Biochemist: What surface of the target does this nanobody cover?

Structural biologist: A largely hydrophobic patch of helices and loops on a DUF3795 domain-containing protein from Candidatus Cloacimonas sp. The structures and outcomes are all predictions, with no measured affinities behind them.

Biochemist: Here are the sequences, each numbered sequentially, without an antibody scheme.

Target: MKKLISACGIDCSKCEAYIATINDDNDLRQKVAVEWSKRYQHQMSHAEINCNACQSEGIKFSWCAKCPIRACATAKGYRTCAECSDLPCDTNKFLYEVAPEALANLKELM

Starting nanobody: QVQLVESGGGLVQAGDSLRVSCAGSGFFDYLLYMGWFRQAPGKEREFVASINIFGGTTYADSVRGRFTISRDNAESMMYLQMNSLKPEDTAVYYCAATWYPIYEPSSEKYYQYWGQGTQVTVSS

In silico complex, binder last:
Amino acid sequence: MKKLISACGIDCSKCEAYIATINDDNDLRQKVAVEWSKRYQHQMSHAEINCNACQSEGIKFSWCAKCPIRACATAKGYRTCAECSDLPCDTNKFLYEVAPEALANLKELM
Amino acid sequence: QVQLVESGGGLVQAGDSLRVSCAGSGFFDYLLYMGWFRQAPGKEREFVASINIFGGTTYADSVRGRFTISRDNAESMMYLQMNSLKPEDTAVYYCAATWYPIYEPSSEKYYQYWGQGTQVTVSS
């Protein structure tokens, strides 16, 4: 599957919510809903599991829709944080400690 | 950037109630998990309670039934209501938060942002 690099460097093509959305796969939506309901102790239905990825114009999962990292890049006129001279900034440095492939993805765009 | 500031600590007697507050700035309503940790003198910092952005809560066994965590995303506040306080609840209470998805909300290593702490002292 082709990489879909988000503003922060995460590859959205690996997200099961994205995969379920592009394939209209309700069995996968239900699997994700069950897993996330348990993780967050909050009942989610399969109908909530929709995300067209960070950089699309389509619907995003509710938490992703609020992303301040995407908002920051957009406000500066950037597609991703790869264009920002402050990379890695205080907001994102923890992400690159726990998920260094996100930074590697951004560096490939540079 | 997120900044967290605790308030509401103080000196109380055993059996009293006290509410501590955590005021947040920045992108508060994107923080997937917020929590309270505490550290008594000479002891390791320990988990007290957490709340995720969807309202799910986790409590340490030592406080379950006595403490209630809550958050108000519209006001950028998190609270810990502490009832039936005991001398062993004496500690500095720290507010903590993260936007990163985690599986173990009781582990302090997953929290990115921390306040400076507020002192709670419970006298016998």
């Amino acid at each position: 599957m082709k990489k879909l690099i988000s503003a922060c460097g995460i590859d959205c093509s690996k997200c099961e919510a994205y995969i379920a959305t592009i394939n209209d796969d309700n069995d996968l939506r239900q699997k994700v809903a069950v897993e996330w309901s348990k993780r967050y102790q909050h009942q989610m239905s399969h109908a909530e599991i929709n995300c067209n990825a960070c950089q699309s114009e389509g619907i995003k999962f509710s938490w992703c829709a609020k992303c301040p990292i995407r908002a920051c890049a957009t406000a500066k006129g950037y597609r991703t944080c790869a264009e920002c001279s402050d990379l890695p900034c205080d907001t994102n440095k923890f992400l690159y400690e726990v998920a260094p492939e996100a930074l590697a993805n951004l560096k490939e765009l540079m | 950037q997120v900044q967290l500031v605790e308030s509401g600590g103080g000196l109380v007697q055993a059996g009293d109630s006290l509410r501590v507050s955590c005021a947040g700035s920045g992108f508060f309503d994107y923080l997937l998990y917020m929590g309270w940790f505490r550290q008594a003198p000479g002891k390791e910092r320990e988990f007290v309670a957490s709340i995720n952005i969807f309202g799910g809560t986790t409590y340490a066994d030592s406080v379950r039934g006595r403490f209630t965590i809550s958050r108000d995303n519209a006001e950028s506040m998190m609270y810990l209501q502490m009832n039936s306080l005991k001398p062993e609840d004496t500690a500095v209470y720290y507010c903590a938060a993260t936007w990163y998805p985690i599986y173990e909300p009781s582990s302090e290593k997953y929290y990115q942002y921390w306040g400076q702490g507020t002192q709670v002292t419970v006298s016998s």

Where do the binder's loops sit?

Structural biologist: CDR1 lies against target W63 and K66 to P68. CDR2 meets target Y40 to H42, M44 and F61. CDR3 reaches target R39, W63, I69, F94, L95 and V98.

Biochemist: Every swap is in the binder. Is predicted binding enhanced by the Y33N+Y100L+K109Y variant?

Structural biologist: No, greatly diminished. Binder Y33 packs against target Y40, Y100 covers target L95 and V98, and K109 grazes target F94. The variant has no reliable pose. Losing two aromatic rings may matter, but the swaps can't be separated.

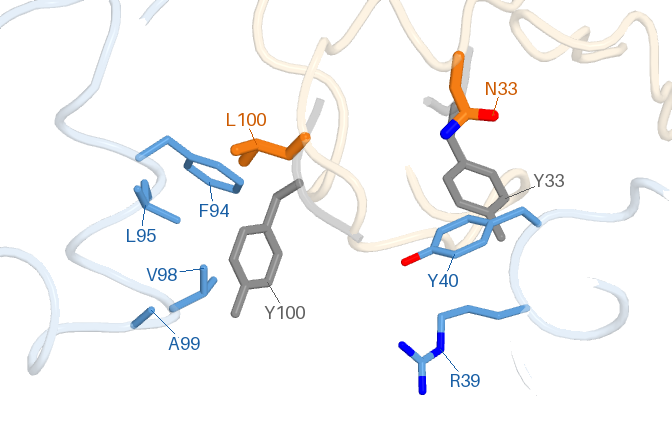
Binder swaps Y100L and Y33N near target Y40, L95 and V98, with old side chains gray, new ones orange and target residues blue. In every panel, a dashed line is a polar contact in that particular model; a bond that most other predictions lack is treated as absent in the text.

Biochemist: Is E104D+Q112A predicted to be a stronger binder?

Structural biologist: No, it binds about as well in the model. In CDR3, neither acid at 104 makes steady contact, and alanine at 112 rests on target F94 as glutamine does, so the amide seems dispensable. Binder Y110 gains contact with target V98, but the starting design remains the running best.

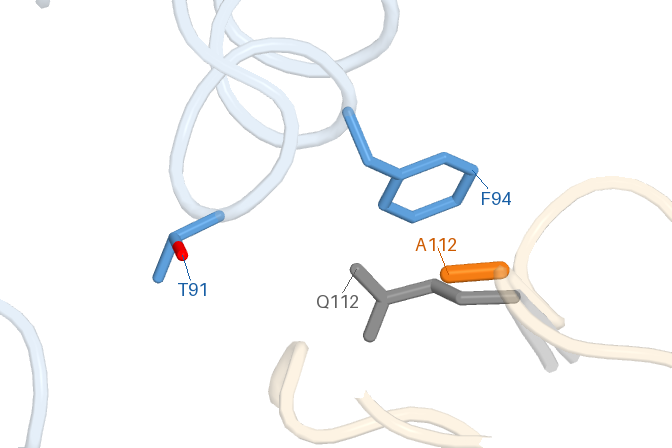
Binder swap Q112A beside target T91 and F94.

Biochemist: Would Y30D+T57R+Y110H make the binder better?

Structural biologist: Probably not; it looks worse. Binder Y30 spans target W63, K66, C67 and P68 and makes a backbone hydrogen bond to W63. Aspartate trades that for a salt bridge with K66. R57 keeps the backbone bond to target Q41, and H110 meets target V98. The pose shifts and binder F54 leaves target F61, so the salt bridge may not repay the disturbance.

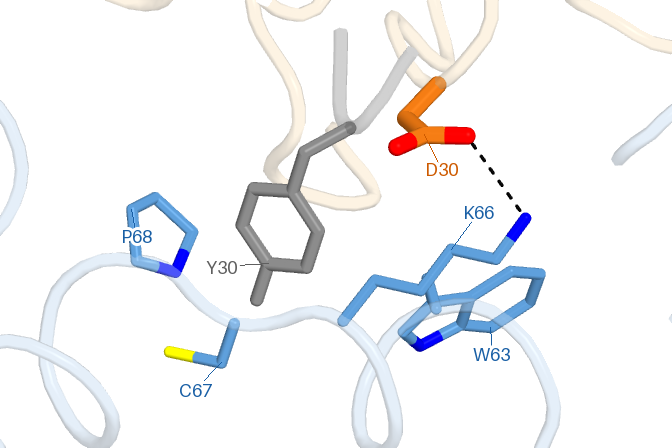
Binder swap Y30D beside target W63, K66, C67 and P68.

Biochemist: Does F27L+Y33R+Y103R enhance predicted binding?

Structural biologist: No, it falls sharply, and no dependable pose emerges. Binder F27 normally lies on target P68 and T91, Y33 on target Y40, and Y103 hydrogen-bonds to target R39. All three rings go, and arginine at 103 could repel R39.

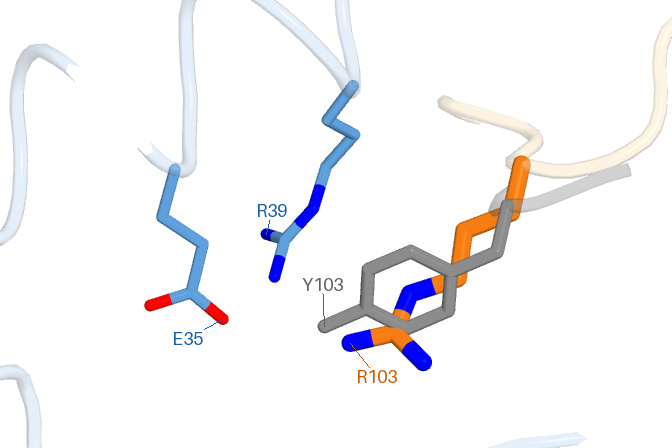
Binder swap Y103R near target E35 and R39.

Biochemist: Is F27P+Y30E+N52Y a stronger binder in the model?

Structural biologist: No, far weaker, with its placement uncertain. CDR1 loses both rings that cover target P68. In CDR2, binder N52 hydrogen-bonds to the backbone of target Y40, a job tyrosine may be too bulky for.

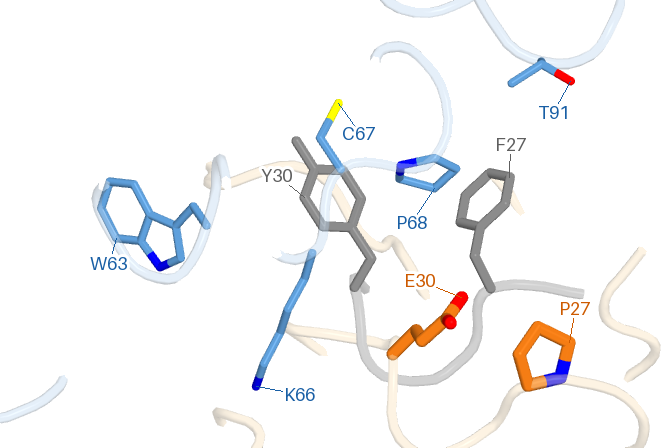
Binder swaps Y30E and F27P near target W63, K66, P68 and T91.

Biochemist: Would D29T+Y30F+Y100F improve the binder?

Structural biologist: Probably not; it looks far worse. The swaps seem mild: binder D29 only brushes target K66, and both tyrosines keep their rings. Yet there is no trustworthy pose, and the original contacts don't explain why.

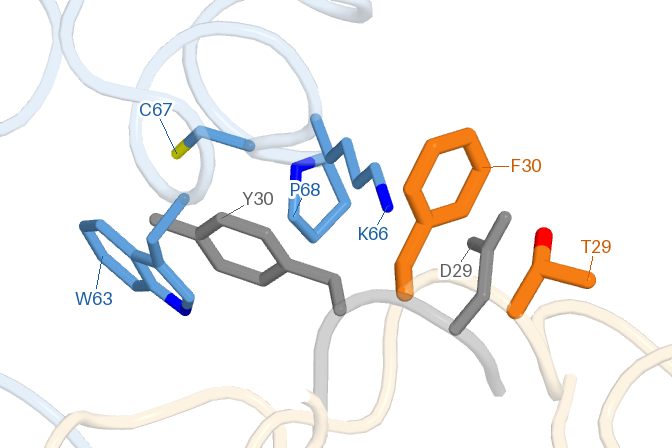
Binder swaps Y30F and D29T near target W63, K66 and P68.

Biochemist: Is binding expected to be enhanced by F54T+Y103F?

Structural biologist: No, much diminished, without a credible pose. Binder F54 nestles among target Y40, H42, M44 and F61, a space threonine probably can't fill. Phenylalanine at 103 also lacks a hydroxyl to offer target R39.

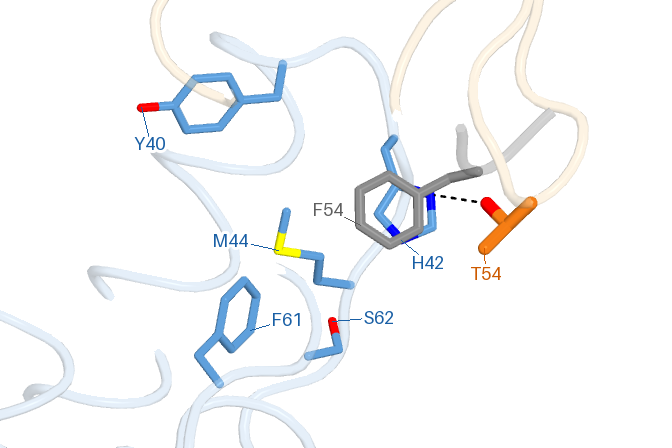
Binder swap F54T among target Y40, H42, M44 and F61.

Biochemist: Is L32E+Y103S predicted to bind more strongly?

Structural biologist: No, far more weakly, and the pose is unresolved. Binder L32 lies against target W63, where burying a carboxylate would probably be costly. Serine at 103 also removes the ring beside target R39.

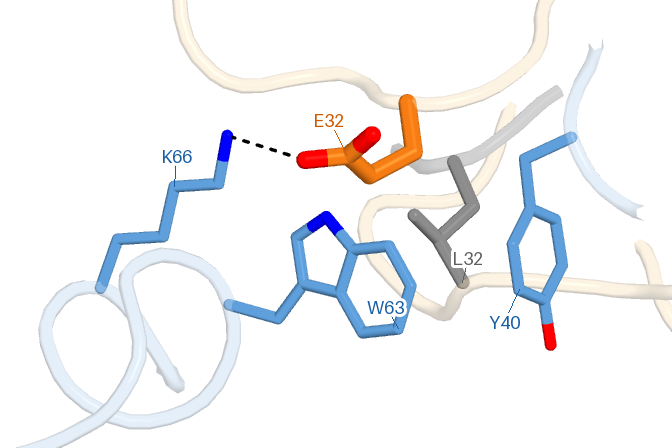
Binder swap L32E near target Y40, W63 and K66.

Biochemist: Would I102P+Y103E+E108P make the binder better?

Structural biologist: Probably, yes, and it becomes the running best. Binder I102 grazes target R39 and Y103 bonds to it, yet none of the new residues holds a steady contact, and binder P101 leaves target W63. The contacts don't explain the gain. The prolines might stiffen CDR3, or glutamate might suit the nearby positive charge. Evidently Y103 isn't essential here.

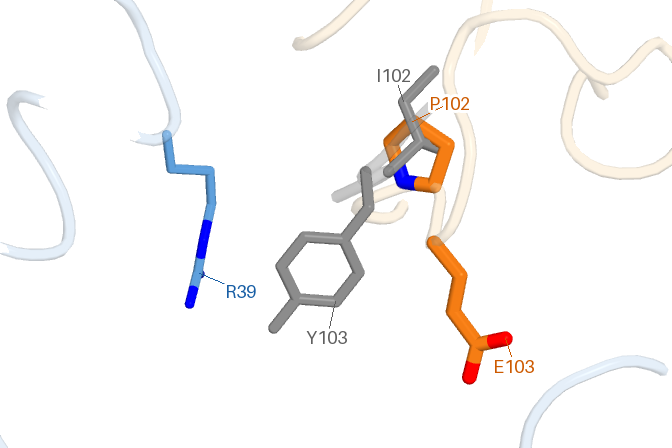
Binder swaps Y103E and I102P near target R39.

Biochemist: On that background, is predicted binding enhanced by Y30S+Q112A?

Structural biologist: Yes, enhanced, and both swaps join the running best. Serine touches only target K66, giving up tyrosine's broad contact, while A112 stays on target F94. Binder D29 gains a salt bridge with K66, F27 moves from target T91 to A71, and F54 reaches target W63. Perhaps serine lets its neighbors settle. Q112A was in a neutral pair earlier, which points toward Y30S without isolating it.

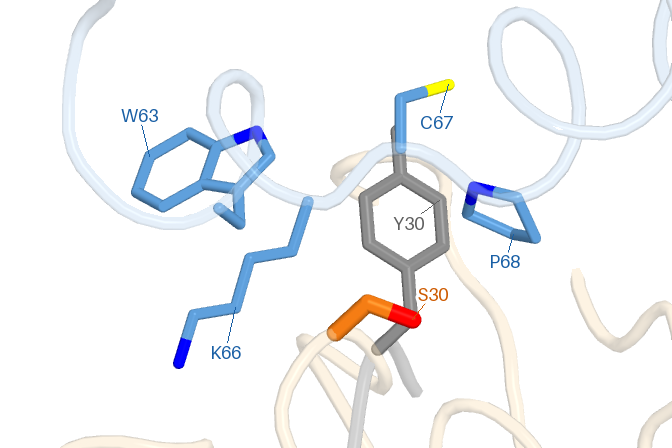
Binder swap Y30S beside target W63, K66, C67 and P68.

Biochemist: Is S30L+W99R+Y113K a stronger binder, by prediction?

Structural biologist: No, much weaker, with no convincing pose. Binder W99 in CDR3 sits among target C8, P68, I69, N92, F94 and L95 and bonds to the backbone of T91. Arginine would put charge into that mostly nonpolar pocket. Binder S30 on target K66 and Y113 on target T91 change too, so the cause is uncertain.

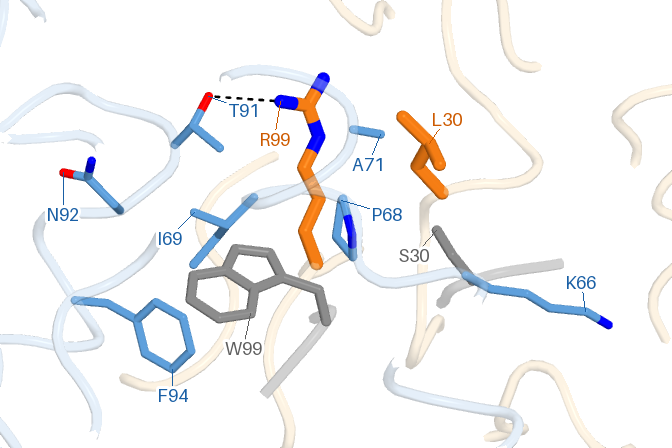
Binder swaps W99R and S30L near target K66, P68, I69 and F94.

Biochemist: Would T57I+T58D+S107R make it better?

Structural biologist: Probably not; it looks unchanged, so none is kept. Binder position 57 bonds to target Q41 through its backbone, which isoleucine does equally well. Position 58 only skims Q41 either way, and 107 makes no lasting contact.

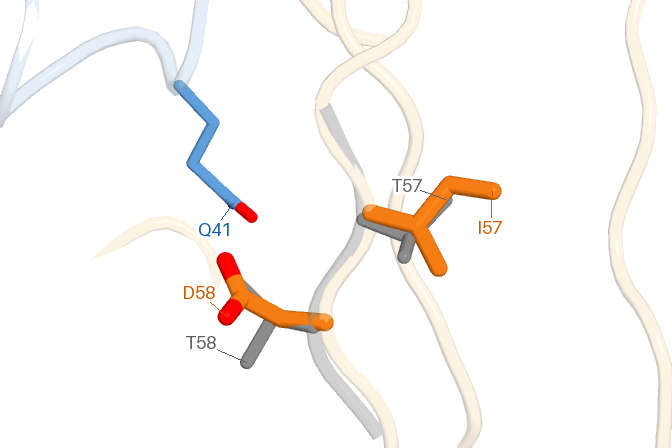
Binder swaps T57I and T58D beside target Q41.

Biochemist: Does Y33G+P101W+K109W enhance modelled binding?

Structural biologist: No, it drops steeply, and the binder can't be placed reliably. Glycine removes the ring against target Y40. In the running best, binder P101 makes a backbone bond to target R39 and K109 lies on target V98; tryptophans might crowd both sites.

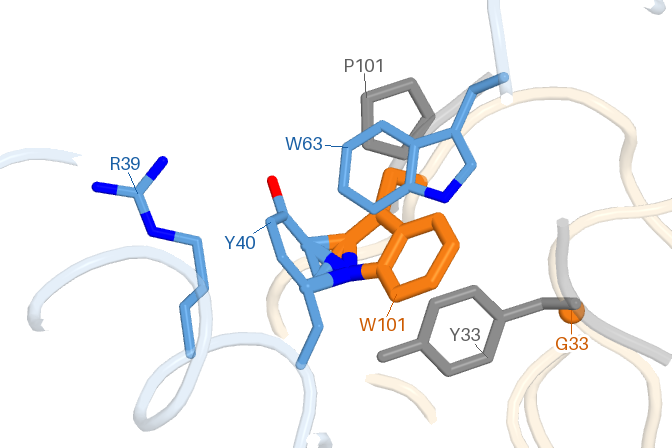
Binder swaps P101W and Y33G near target R39, Y40 and W63.

Biochemist: Is T57N+W99V+Y110D expected to be a stronger binder?

Structural biologist: No, far weaker. Binder N57 keeps the backbone bond to target Q41, but V99 reaches only target P68 and F94, and D110 loses tyrosine's contact with target V98. The backbone bonds from binder P101 and P102 to target R39 also vanish. An underfilled pocket at 99 is a plausible contributor.

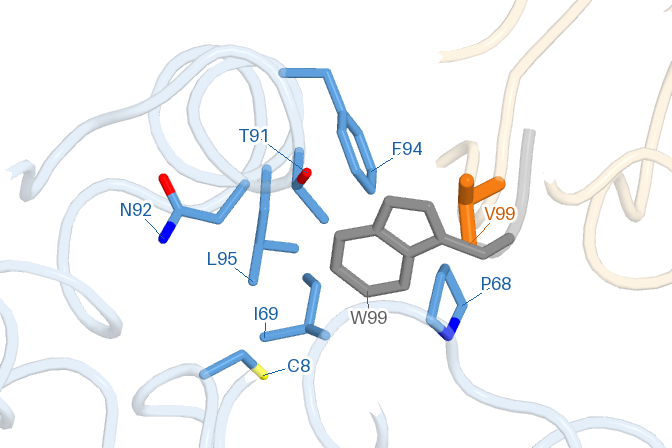
Binder swap W99V near target C8, P68, I69, F94 and L95.

Biochemist: Would M34V+T58D+E104D make the binder better?

Structural biologist: Probably, yes; this is now the running best. Binder positions 34 and 104 have no steady contact before or after, and 58 still skims target Q41. Elsewhere, binder F27 gains target K66, L31 gains P68 and L32 gains Y40, while the D29 salt bridge and W99's bond to target T91 disappear. Both aspartates appeared in neutral variants, so M34V may be reshaping CDR1 from within, though it is never tested alone.

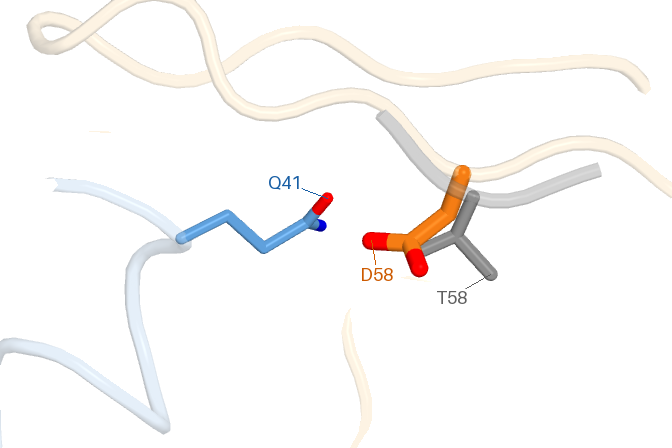
Binder swap T58D beside target Q41.

Biochemist: Is predicted binding enhanced by Y33W+Y100R+Y113W?

Structural biologist: No, greatly diminished. The tryptophans keep the tyrosines' partners, target Y40 and T91. But binder Y100 covers target I10, F94, L95 and V98, whereas arginine retains only L95, suggesting a poor match for that greasy surface. The newly gained CDR1 contacts are lost too.

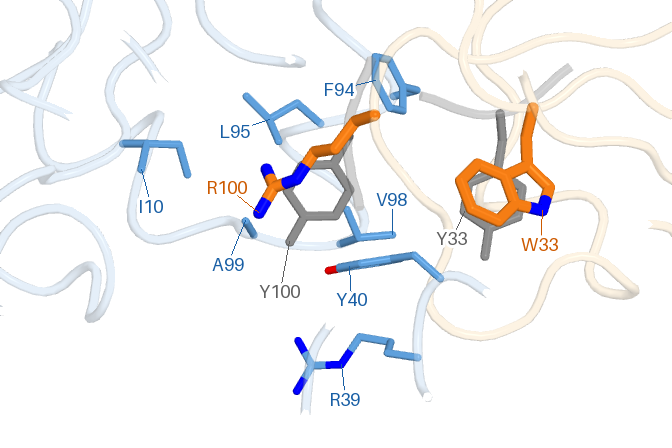
Binder swaps Y100R and Y33W near target I10, Y40, F94, L95 and V98.

Biochemist: Is T98V+W99I+P102E a stronger binder in the model?

Structural biologist: No, far weaker. Binder V98 packs against target F94, which threonine only grazes. But I99 loses tryptophan's reach to target C8, I10 and L95 and its backbone bond, by now to target W63. Binder E102 gives up the backbone bond to target R39 and approaches target E101, where like charges probably repel.

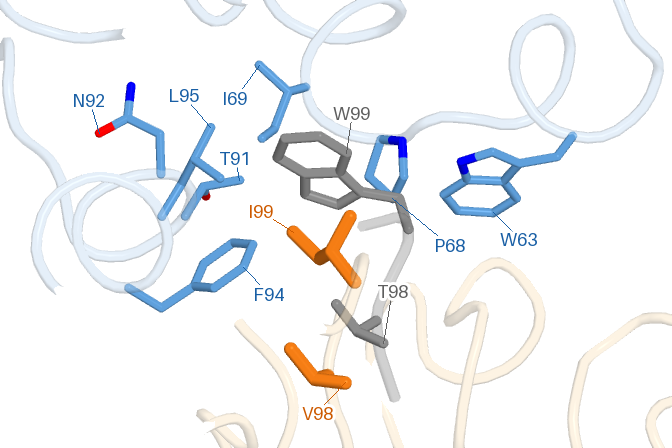
Binder swaps W99I and T98V near target W63, P68, I69, F94 and L95.

Biochemist: Which design is best overall?

Structural biologist: The one carrying Y30S+M34V+T58D+I102P+Y103E+E104D+E108P+Q112A. It is predicted to bind far better than the start, with a confidently modelled interface.

Final nanobody: QVQLVESGGGLVQAGDSLRVSCAGSGFFDSLLYVGWFRQAPGKEREFVASINIFGGTDYADSVRGRFTISRDNAESMMYLQMNSLKPEDTAVYYCAATWYPPEDPSSPKYYAYWGQGTQVTVSS

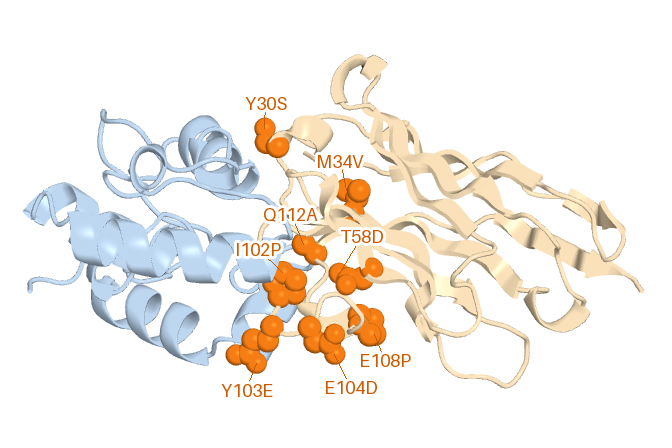
The whole final complex, with the target pale blue, the binder pale orange and side chains that differ from the start as orange spheres.

Biochemist: So what does this target want from a binder?

Structural biologist: The predictions favor large hydrophobic side chains at the center: binder W99 among target C8, I10, P68, I69, F94 and L95, Y100 over L95 and V98, and F54 among Y40, H42, M44, F61 and W63. Around them, binder F27 and L31 cover target P68, and L32 and Y33 meet target Y40. Binder N52 bonds to the backbone of Y40, while the binder's backbone holds target Q41 from position 57 and R39 from prolines 101 and 102.

They also favor a small serine at binder position 30, and tolerate alanine at 112 and acids at 58, 103 and 104. They disfavor shrinking the central rings, putting charge at 32, 33, 99 or 100, and bringing an acid close to target E101. Since the swaps always come in groups, each of these preferences is an inference.